Mutating a nanobody against an EthD domain-containing protein

The surface this nanobody covers, on an EthD domain-containing protein from Pseudomonadota, is a patch of helices and an adjoining loop, where charged side chains surround leucines and a tyrosine. All structures and binding outcomes here are computed, and none has been measured.

Target: MLKMTMLVRRLPSLDHDEFDRYWREAHGPLVTRLALPLRIRRYVQTTVDAGDPVQDALRQARGTLAVDFDGLGELWWDSLDDYRAVRSTPEGLAAVAEVTADERRFVDLSRSCLWFGIERPMIG

Starting binder: DVQLQASGGGSVQAGGSLRLSCVASQNIDTLANMGWYRQVPGSQRERVALIINTFAYYAGSVEGRFTISRDNAKNSIYLQMNNLKPEDSAVYYCRAYKGEHYWGQGTQVTVSS

Predicted structure:
């Protein structure tokens, strides 16, 4: 399967909780409703929770950078051809336009990134 | 460049209601989000309401009493303020975000006991 991962940073006009609530309650249901014309097989939102002392201790013990983004969006298609086929129908084009317009309401696209990847299952 | 014009302020007795309006110079569908802020002399400006698309967010001090709404046809957002209290007295500002913050002029709300 094809996987797209998006590292998401919120607009400066929002705090993290406002970003997370909109993402969960507005954007998530929008993408879910449009999953068929978008050909999306799986969609997962992973939010960053900065308040966990176990997480803070782990980060310090490993010497990793502090997280400076708000979450990860992960989407799956059967193939790159299925991803491309979305734009070959009026319903697919309309769905892309609606989702991308909604993203601009809460995501800072100029400070976010996305990439296609291939999963390599090591456990499970 | 976004210009915002706020109106609807005034004086009212405690328990009364006011409705603020904010008209944008461009289609509000092109704005990421909009909100209402207020400032009491000697304090920092605080956000009382935020609207993203059809979703509204409120400060705890006004939740249940204030309602933000939008009207795309009039390029406007509104703040319906019910059950007003003297502590709601402030200058109210409309704000929009589109790559940066844009502010309207303040409108004074005065609530007498």
């Amino acid at each position: 399967m094809l996987k797209m991962t998006m590292l998401v940073r919120r607009l400066p006009s929002l705090d993290h909780d406002e970003f997370d609530r909109y993402w969960r309650e507005a954007h998530g249901p929008l993408v879910t409703r449009l999953a068929l014309p978008l050909r999306i097989r799986r969609y997962v939102q992973t939010t960053v929770d900065a308040g966990d002392p176990v997480q803070d201790a782990l980060r310090q013990a490993r010497g990793t950078l502090a997280v400076d983004f708000d979450g990860l969006g992960e989407l799956w298609w059967d193939s790159l051809d299925d991803y491309r086929a979305v734009r070959s129908t009026p319903e697919g084009l309309a769905a892309v336009a609606e989702v991308t317009a909604d993203e601009r309401r809460f995501v800072d696209l100029s400070r976010s990134c996305l990439w296609f990847g291939i999963e390599r299952p090591m456990i499970g | 460049d976004v210009q915002l014009q706020a109106s609807g302020g005034g004086s009212v007795q405690a328990g009364g209601s006011l409705r603020l309006s904010c008209v944008a110079s461009q289609n509000i569908d092109t704005l990421a989000n909009m909100g209402w802020y207020r400032q009491v002399p000697g304090s920092q400006r605080e956000r009382v309401a935020l609207i993203i698309n059809t979703f509204a967010y409120y400060a705890g001090s006004v939740e249940g009493r204030f309602t933000i709404s939008r009207d795309n046809a009039k390029n406007s957002i509104y703040l319906q303020m019910n059950n007003l209290k003297p502590e709601d007295s402030a200058v109210y500002y409309c704000r929009a975000y589109k790559g940066e913050h844009y502010w309207g002029q303040g409108t004074q709300v005065t609530v007498s006991s």

Numbering runs sequentially along each chain, not by an antibody scheme. Mutated residues are always the binder's, and the residues they touch are the target's. Each round is compared with the reference, the best design so far.

Round 1 is Ile52→Tyr + Tyr57→Ile, in CDR2. Ile52 packs against target Leu14, Tyr22 and Arg105, while Tyr57 touches Glu18, Arg21 and the Tyr22 backbone. Given these mutations, the binder will likely bind far worse. No reliable pose emerges, so crowding by the larger ring at 52 is only a guess.

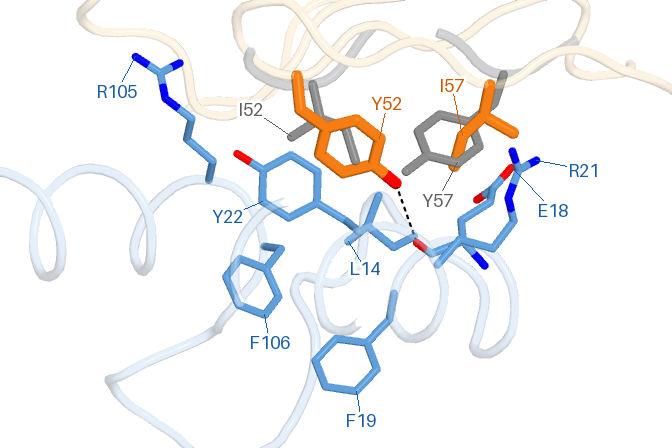
Ile52→Tyr + Tyr57→Ile near Leu14, Glu18, Tyr22 and Arg105, with old side chains gray, new ones orange and target residues blue. These views use one predicted model apiece and draw its polar contacts as dashes; the text counts only contacts that most of the models share.

Round 2 tries Asn33→Gln + Ala56→Thr. Asn33, in CDR1, hydrogen-bonds to target Ser13, and Ala56 has no steady contact. Predicted binding gets better, and this becomes the reference. Gln33 keeps Ser13 and also bonds to the Arg105 backbone, while Thr56 bonds to Arg21 through its own backbone. Either new bond may offset some packing lost elsewhere.

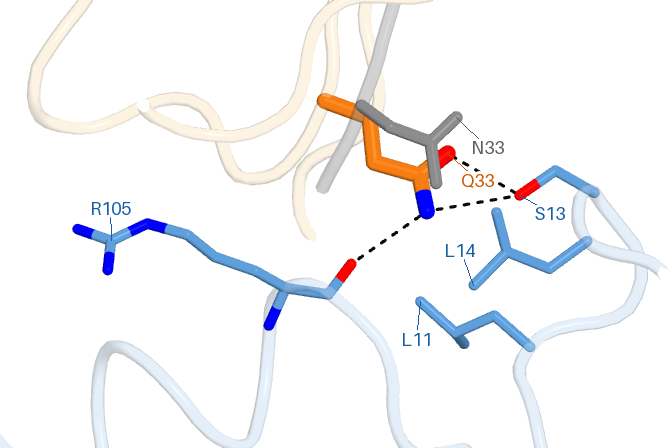
Asn33→Gln beside target Ser13 and Arg105.

Round 3 brings Asn53→Trp + Phe55→Glu. Asn53 rests on target Tyr22, and Phe55 on Arg21, Tyr22, Glu25 and Ala26. The pair appears to impair modelled binding severely. Again there is no trustworthy pose, though trading a greasy ring for an acid near Glu25 is a plausible cost.

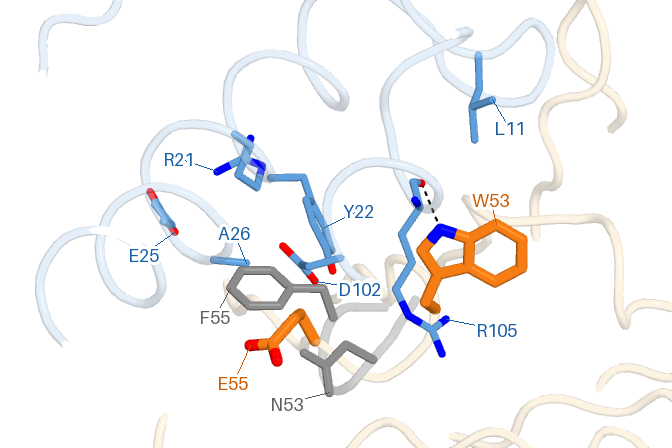
Asn53→Trp + Phe55→Glu around target Tyr22, Glu25 and Ala26.

Round 4 combines Thr56→Glu + Tyr57→Arg + Arg95→Met. Thr56 bonds to target Arg21, Tyr57 packs on Glu18 and bonds to its backbone, and Arg95 grazes Ser13. The set is predicted to be strongly unfavorable. Both hydrogen bonds go, binder Phe55 loses Glu25 and Ala26, and Arg57 sits near Arg21, where like charges probably repel.

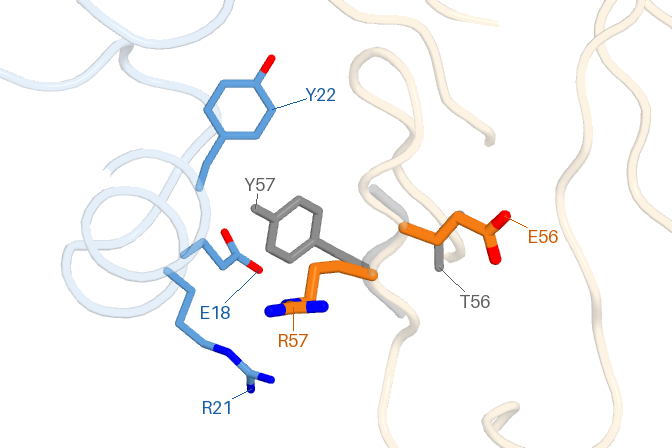
Thr56→Glu + Tyr57→Arg near target Glu18, Arg21 and Tyr22.

Round 5 examines Leu31→Ile + Gln33→Asn + Tyr57→Asp. Leu31 has no steady partner, Gln33 bridges target Ser13 and Arg105, and Tyr57 holds Glu18. Computed binding is diminished. Asn33 keeps both bonds, and Asp57 forms a salt bridge with Arg21 but lies close to Glu18. With opposite charges side by side on the target, either charge at 57 seems to meet an unfriendly neighbor.

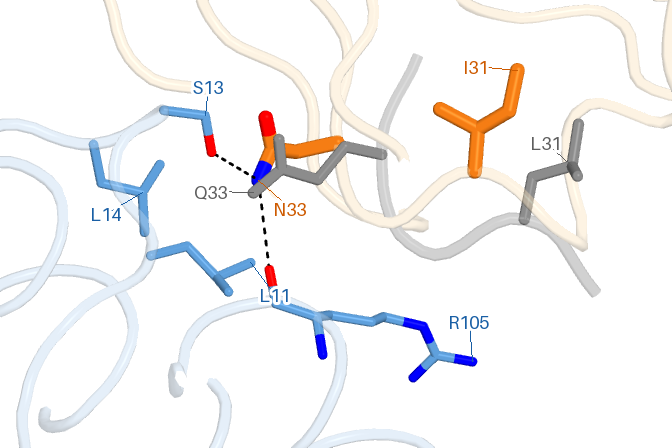
Leu31→Ile + Gln33→Asn, with target Ser13, Leu14 and Arg105.

Round 6 makes Ala32→Phe + Phe55→His + Tyr57→Arg. Ala32 touches target Arg105, Phe55 covers the Arg21 to Ala26 stretch, and Tyr57 holds Glu18. This variant is expected to bind less tightly than the reference. His55 gains a hydrogen bond to Glu25 and Arg57 a salt bridge to Asp17, but Phe32 finds no steady contact. That loss and renewed repulsion from Arg21 may outweigh the gains.

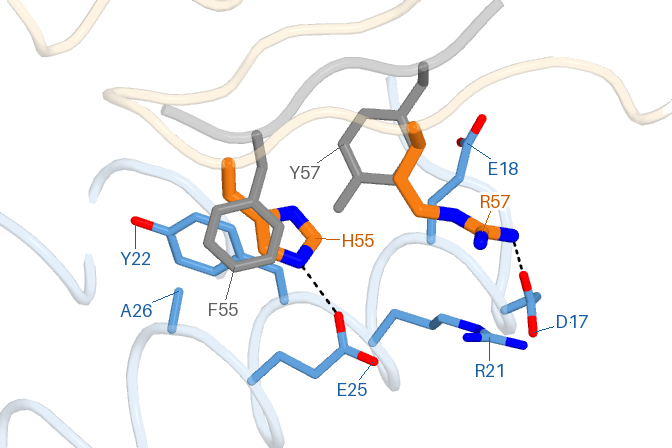
Phe55→His + Tyr57→Arg near target Asp17, Arg21 and Glu25.

Round 7 is Phe55→Tyr + Tyr97→Phe, at residues lying on the Arg21 to Ala26 stretch and on target Leu11, respectively. With these, the binder will likely bind much worse. Tyr55 leaves Arg21 and bonds to the Glu25 backbone, while Phe97 spreads over Leu11, Pro12 and Ser13. The contacts do not explain so large a drop.

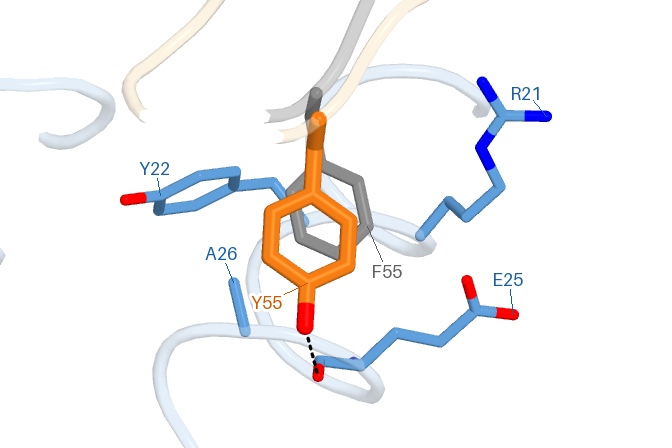
Phe55→Tyr beside target Arg21, Tyr22, Glu25 and Ala26.

Round 8 pairs Gln33→Asn + Tyr57→Ile, at the bridge between target Ser13 and Arg105 and the contact with Glu18. Predicted binding stays about where it was, so the reference stands. Asn33 makes the same bonds, and uncharged Ile57 packs on Glu18 and Arg21. That tolerance suggests Ile52→Tyr was the main trouble in round 1, although the background differs.

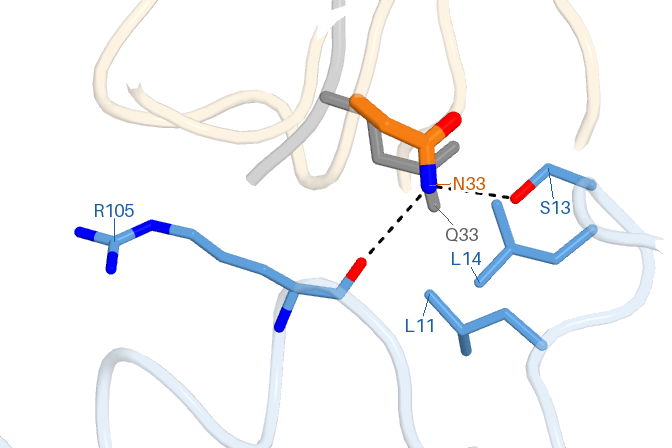
Gln33→Asn between target Ser13 and Arg105.

Round 9 tries Ala32→Tyr + Thr54→Arg. Ala32 touches only target Arg105, and Thr54 has no steady contact. The pair appears to improve modelled binding and becomes the reference. Tyr32 packs on both Arg104 and Arg105, Arg54 just brushes Glu25, and binder Leu50 and Tyr57 settle on Leu14. Wider coverage of the arginines may help, though neither mutation is tested alone.

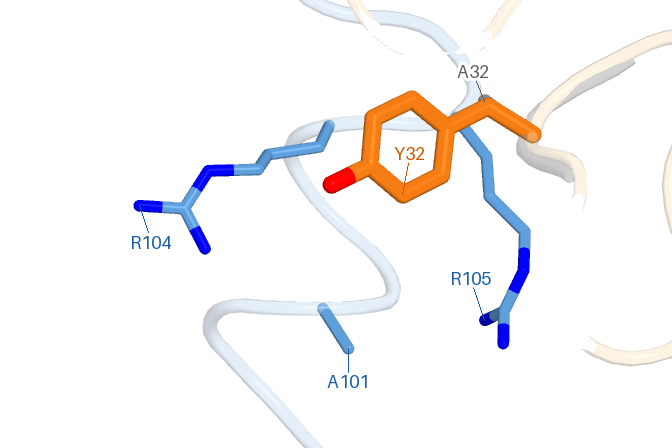
Ala32→Tyr beside target Ala101, Arg104 and Arg105.

Round 10 brings Asn53→His + Tyr57→Arg. Asn53 lies on target Tyr22, and Tyr57 on Leu14 and Glu18. The combination is computed to be unfavorable. His53 bonds to Arg105, but Arg57 again approaches Arg21, and binder positions 50, 52 and 57 all lose Leu14. Repulsion and lost nonpolar packing are likely costs.

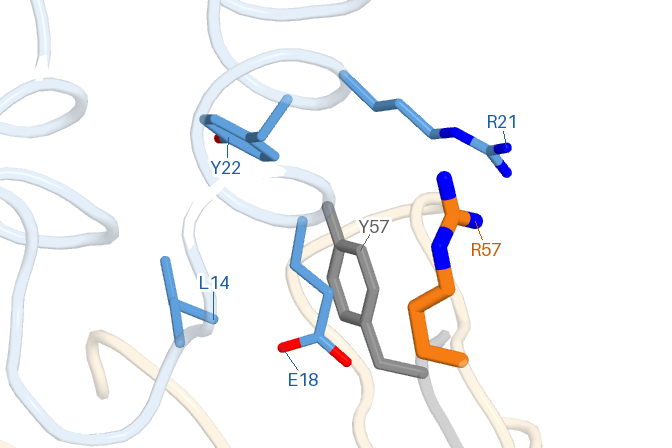
Tyr57→Arg among target Leu14, Glu18, Arg21 and Tyr22.

Round 11 examines Asp29→Gln + Asn53→Gly + Phe55→Ile. Asp29 has no steady partner, Asn53 touches target Tyr22, and Phe55 covers Arg21 to Ala26. Predicted binding is essentially unaffected, and nothing is kept. Gly53 loses its contact, the Gln29 backbone bonds to Arg105, and Ile55 retains Arg21, Tyr22 and Ala26. A smaller hydrophobic side chain seems sufficient at 55.

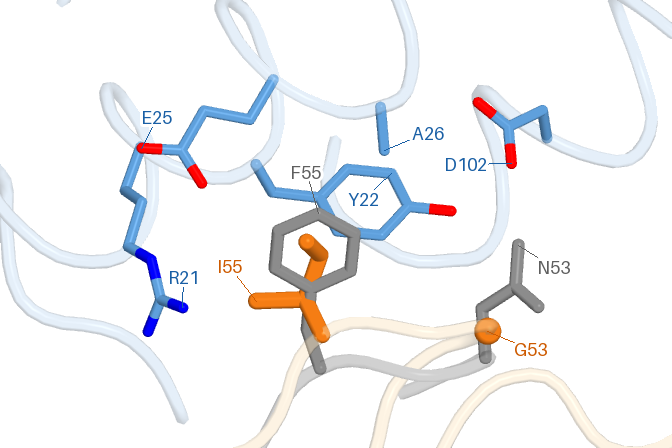
Asn53→Gly + Phe55→Ile near target Arg21, Tyr22 and Ala26.

Round 12 makes Leu50→Val + Asn53→Arg + Thr56→Ala. Leu50 packs on target Ser13 and Leu14, Asn53 on Tyr22, and Thr56 bonds to Arg21. The variant is expected to bind about as tightly as the reference, which stays. Val50 barely reaches the loop and Ala56 loses the bond. Arg53 forms a salt bridge with Asp102 but sits near Arg105, so gains and losses may cancel.

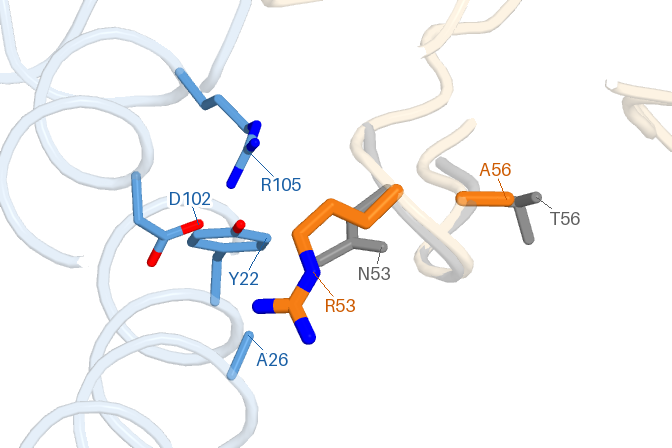
Asn53→Arg + Thr56→Ala, with target Tyr22, Asp102 and Arg105.

Round 13 is Leu50→Tyr + Tyr58→Leu. Leu50 lies on target Ser13 and Leu14, and Tyr58 skims Glu18. Given these, the binder will likely bind far worse. Tyr50 bonds to the Ser13 backbone and packs on Glu18, Leu58 makes no steady contact, and binder positions 50 and 57 lose Leu14. The ring at 50 may be too bulky.

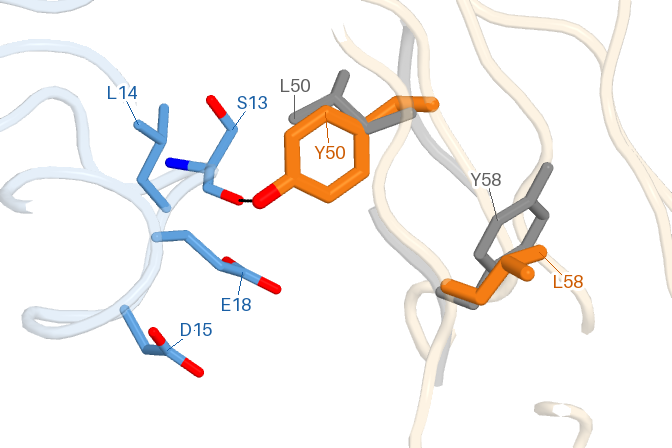
Leu50→Tyr + Tyr58→Leu near target Ser13, Leu14 and Glu18.

Round 14 pairs Tyr32→Val + Tyr57→Phe. Tyr32 covers target Arg104 and Arg105, while Tyr57 touches Leu14 and bonds to the Glu18 backbone. Here predicted binding gets worse. Val32 reaches only Arg105, and Phe57 packs on Leu14, Glu18 and Tyr22 but has no hydroxyl for the bond. Either loss could be responsible.

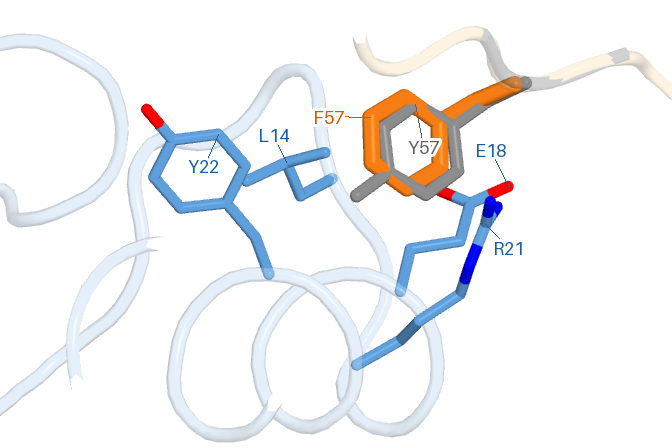
Tyr57→Phe among target Leu14, Glu18, Arg21 and Tyr22.

Round 15 combines Tyr32→Ala + Gln33→Asn + Tyr57→Thr. The first two cover target Arg104, Arg105 and Ser13, and Tyr57 covers Leu14 and Glu18. The set appears to impair modelled binding sharply. Asn33 keeps its bonds, but Ala32 loses Arg104, and Thr57 trades Leu14 and the Glu18 backbone bond for a bond to Arg21. Shrinking both tyrosines probably removes too much packing.

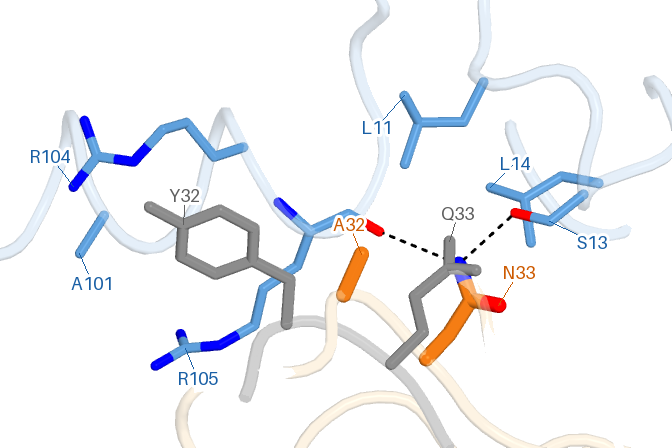
Tyr32→Ala + Gln33→Asn near target Ser13, Arg104 and Arg105.

Round 16 tries Tyr32→Asn + Phe55→Ile + His101→Asp. Tyr32 lies on target Arg104 and Arg105, Phe55 covers Arg21 to Ala26, and His101, in CDR3, has no steady contact. The set is predicted to be favorable and becomes the reference. Asn32 keeps both arginines, Ile55 holds Arg21, Tyr22 and Ala26, and Asp101 stays out of contact. Some Leu14 packing is even lost, so the contacts leave this gain unexplained.

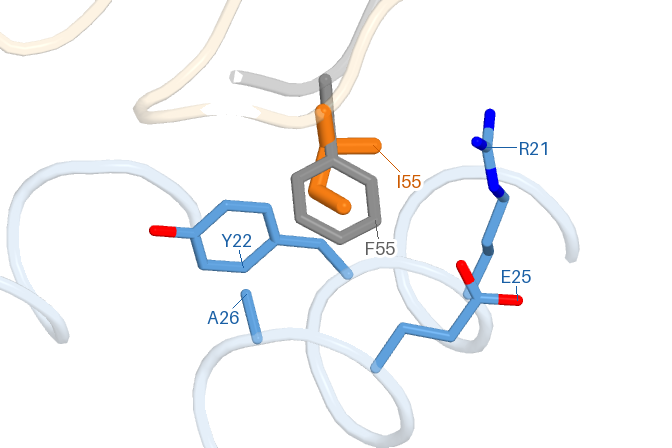
Phe55→Ile beside target Arg21, Tyr22, Glu25 and Ala26.

Round 17 examines Asn32→Ala + Arg95→Leu. Asn32 touches target Arg104 and Arg105, and Arg95 grazes Ser13. Computed binding is diminished. Ala32 loses Arg104, Leu95 has no steady partner, and binder Ile55 slips off Ala26. Losing Arg104 fits earlier rounds, but removing Arg95 may matter too.

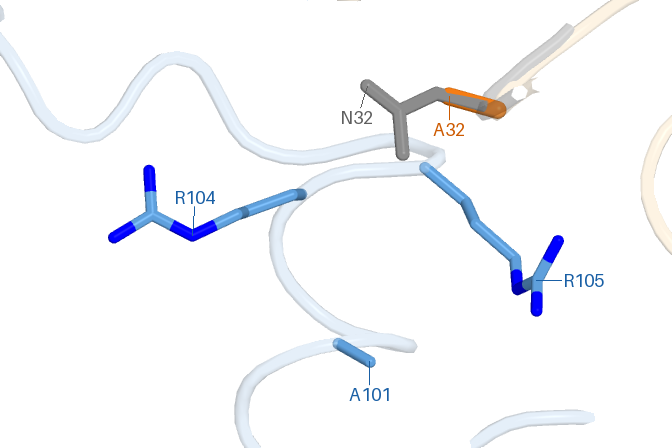
Asn32→Ala beside target Ala101, Arg104 and Arg105.

The best design is the one from round 16, carrying Ala32→Asn + Asn33→Gln + Thr54→Arg + Phe55→Ile + Ala56→Thr + His101→Asp. It has a confidently modelled interface and is predicted to bind far better than the start.

Final binder: DVQLQASGGGSVQAGGSLRLSCVASQNIDTLNQMGWYRQVPGSQRERVALIINRITYYAGSVEGRFTISRDNAKNSIYLQMNNLKPEDSAVYYCRAYKGEDYWGQGTQVTVSS

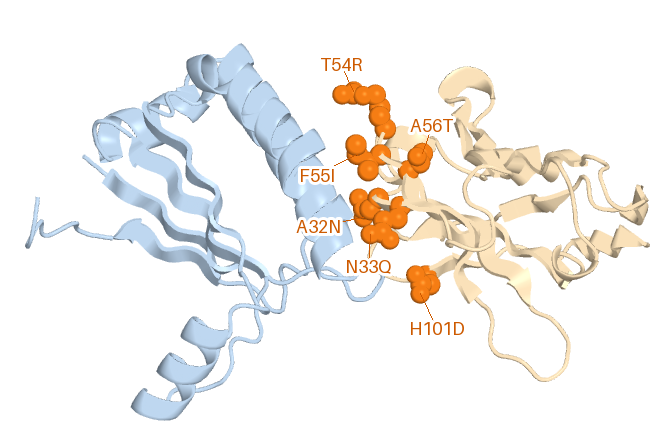
The whole final complex, with the target pale blue, the binder pale orange and side chains that differ from the start as orange spheres.

For this target, the predictions favor a nonpolar center, with binder Ile52 against Leu14, Tyr22 and Arg105, and Ile or Phe at 55 over Tyr22 and Ala26. They favor Asn or Tyr at 32, reaching both Arg104 and Arg105, and an amide at 33 linking Ser13 to the Arg105 backbone. Position 57 suits an uncharged residue against Glu18, with Tyr retained and Ile tolerated. Binder Thr56 bonds to Arg21, Tyr97 covers Leu11, and framework Arg47, never mutated, holds Ser13 and Glu18. Position 53 tolerates both Gly and Arg.

The predictions argue against either charge at 57, polar groups at 55, tyrosine at 50 or 52, and nonpolar replacements for Arg95. Every round changes several residues together, so these preferences remain inferences.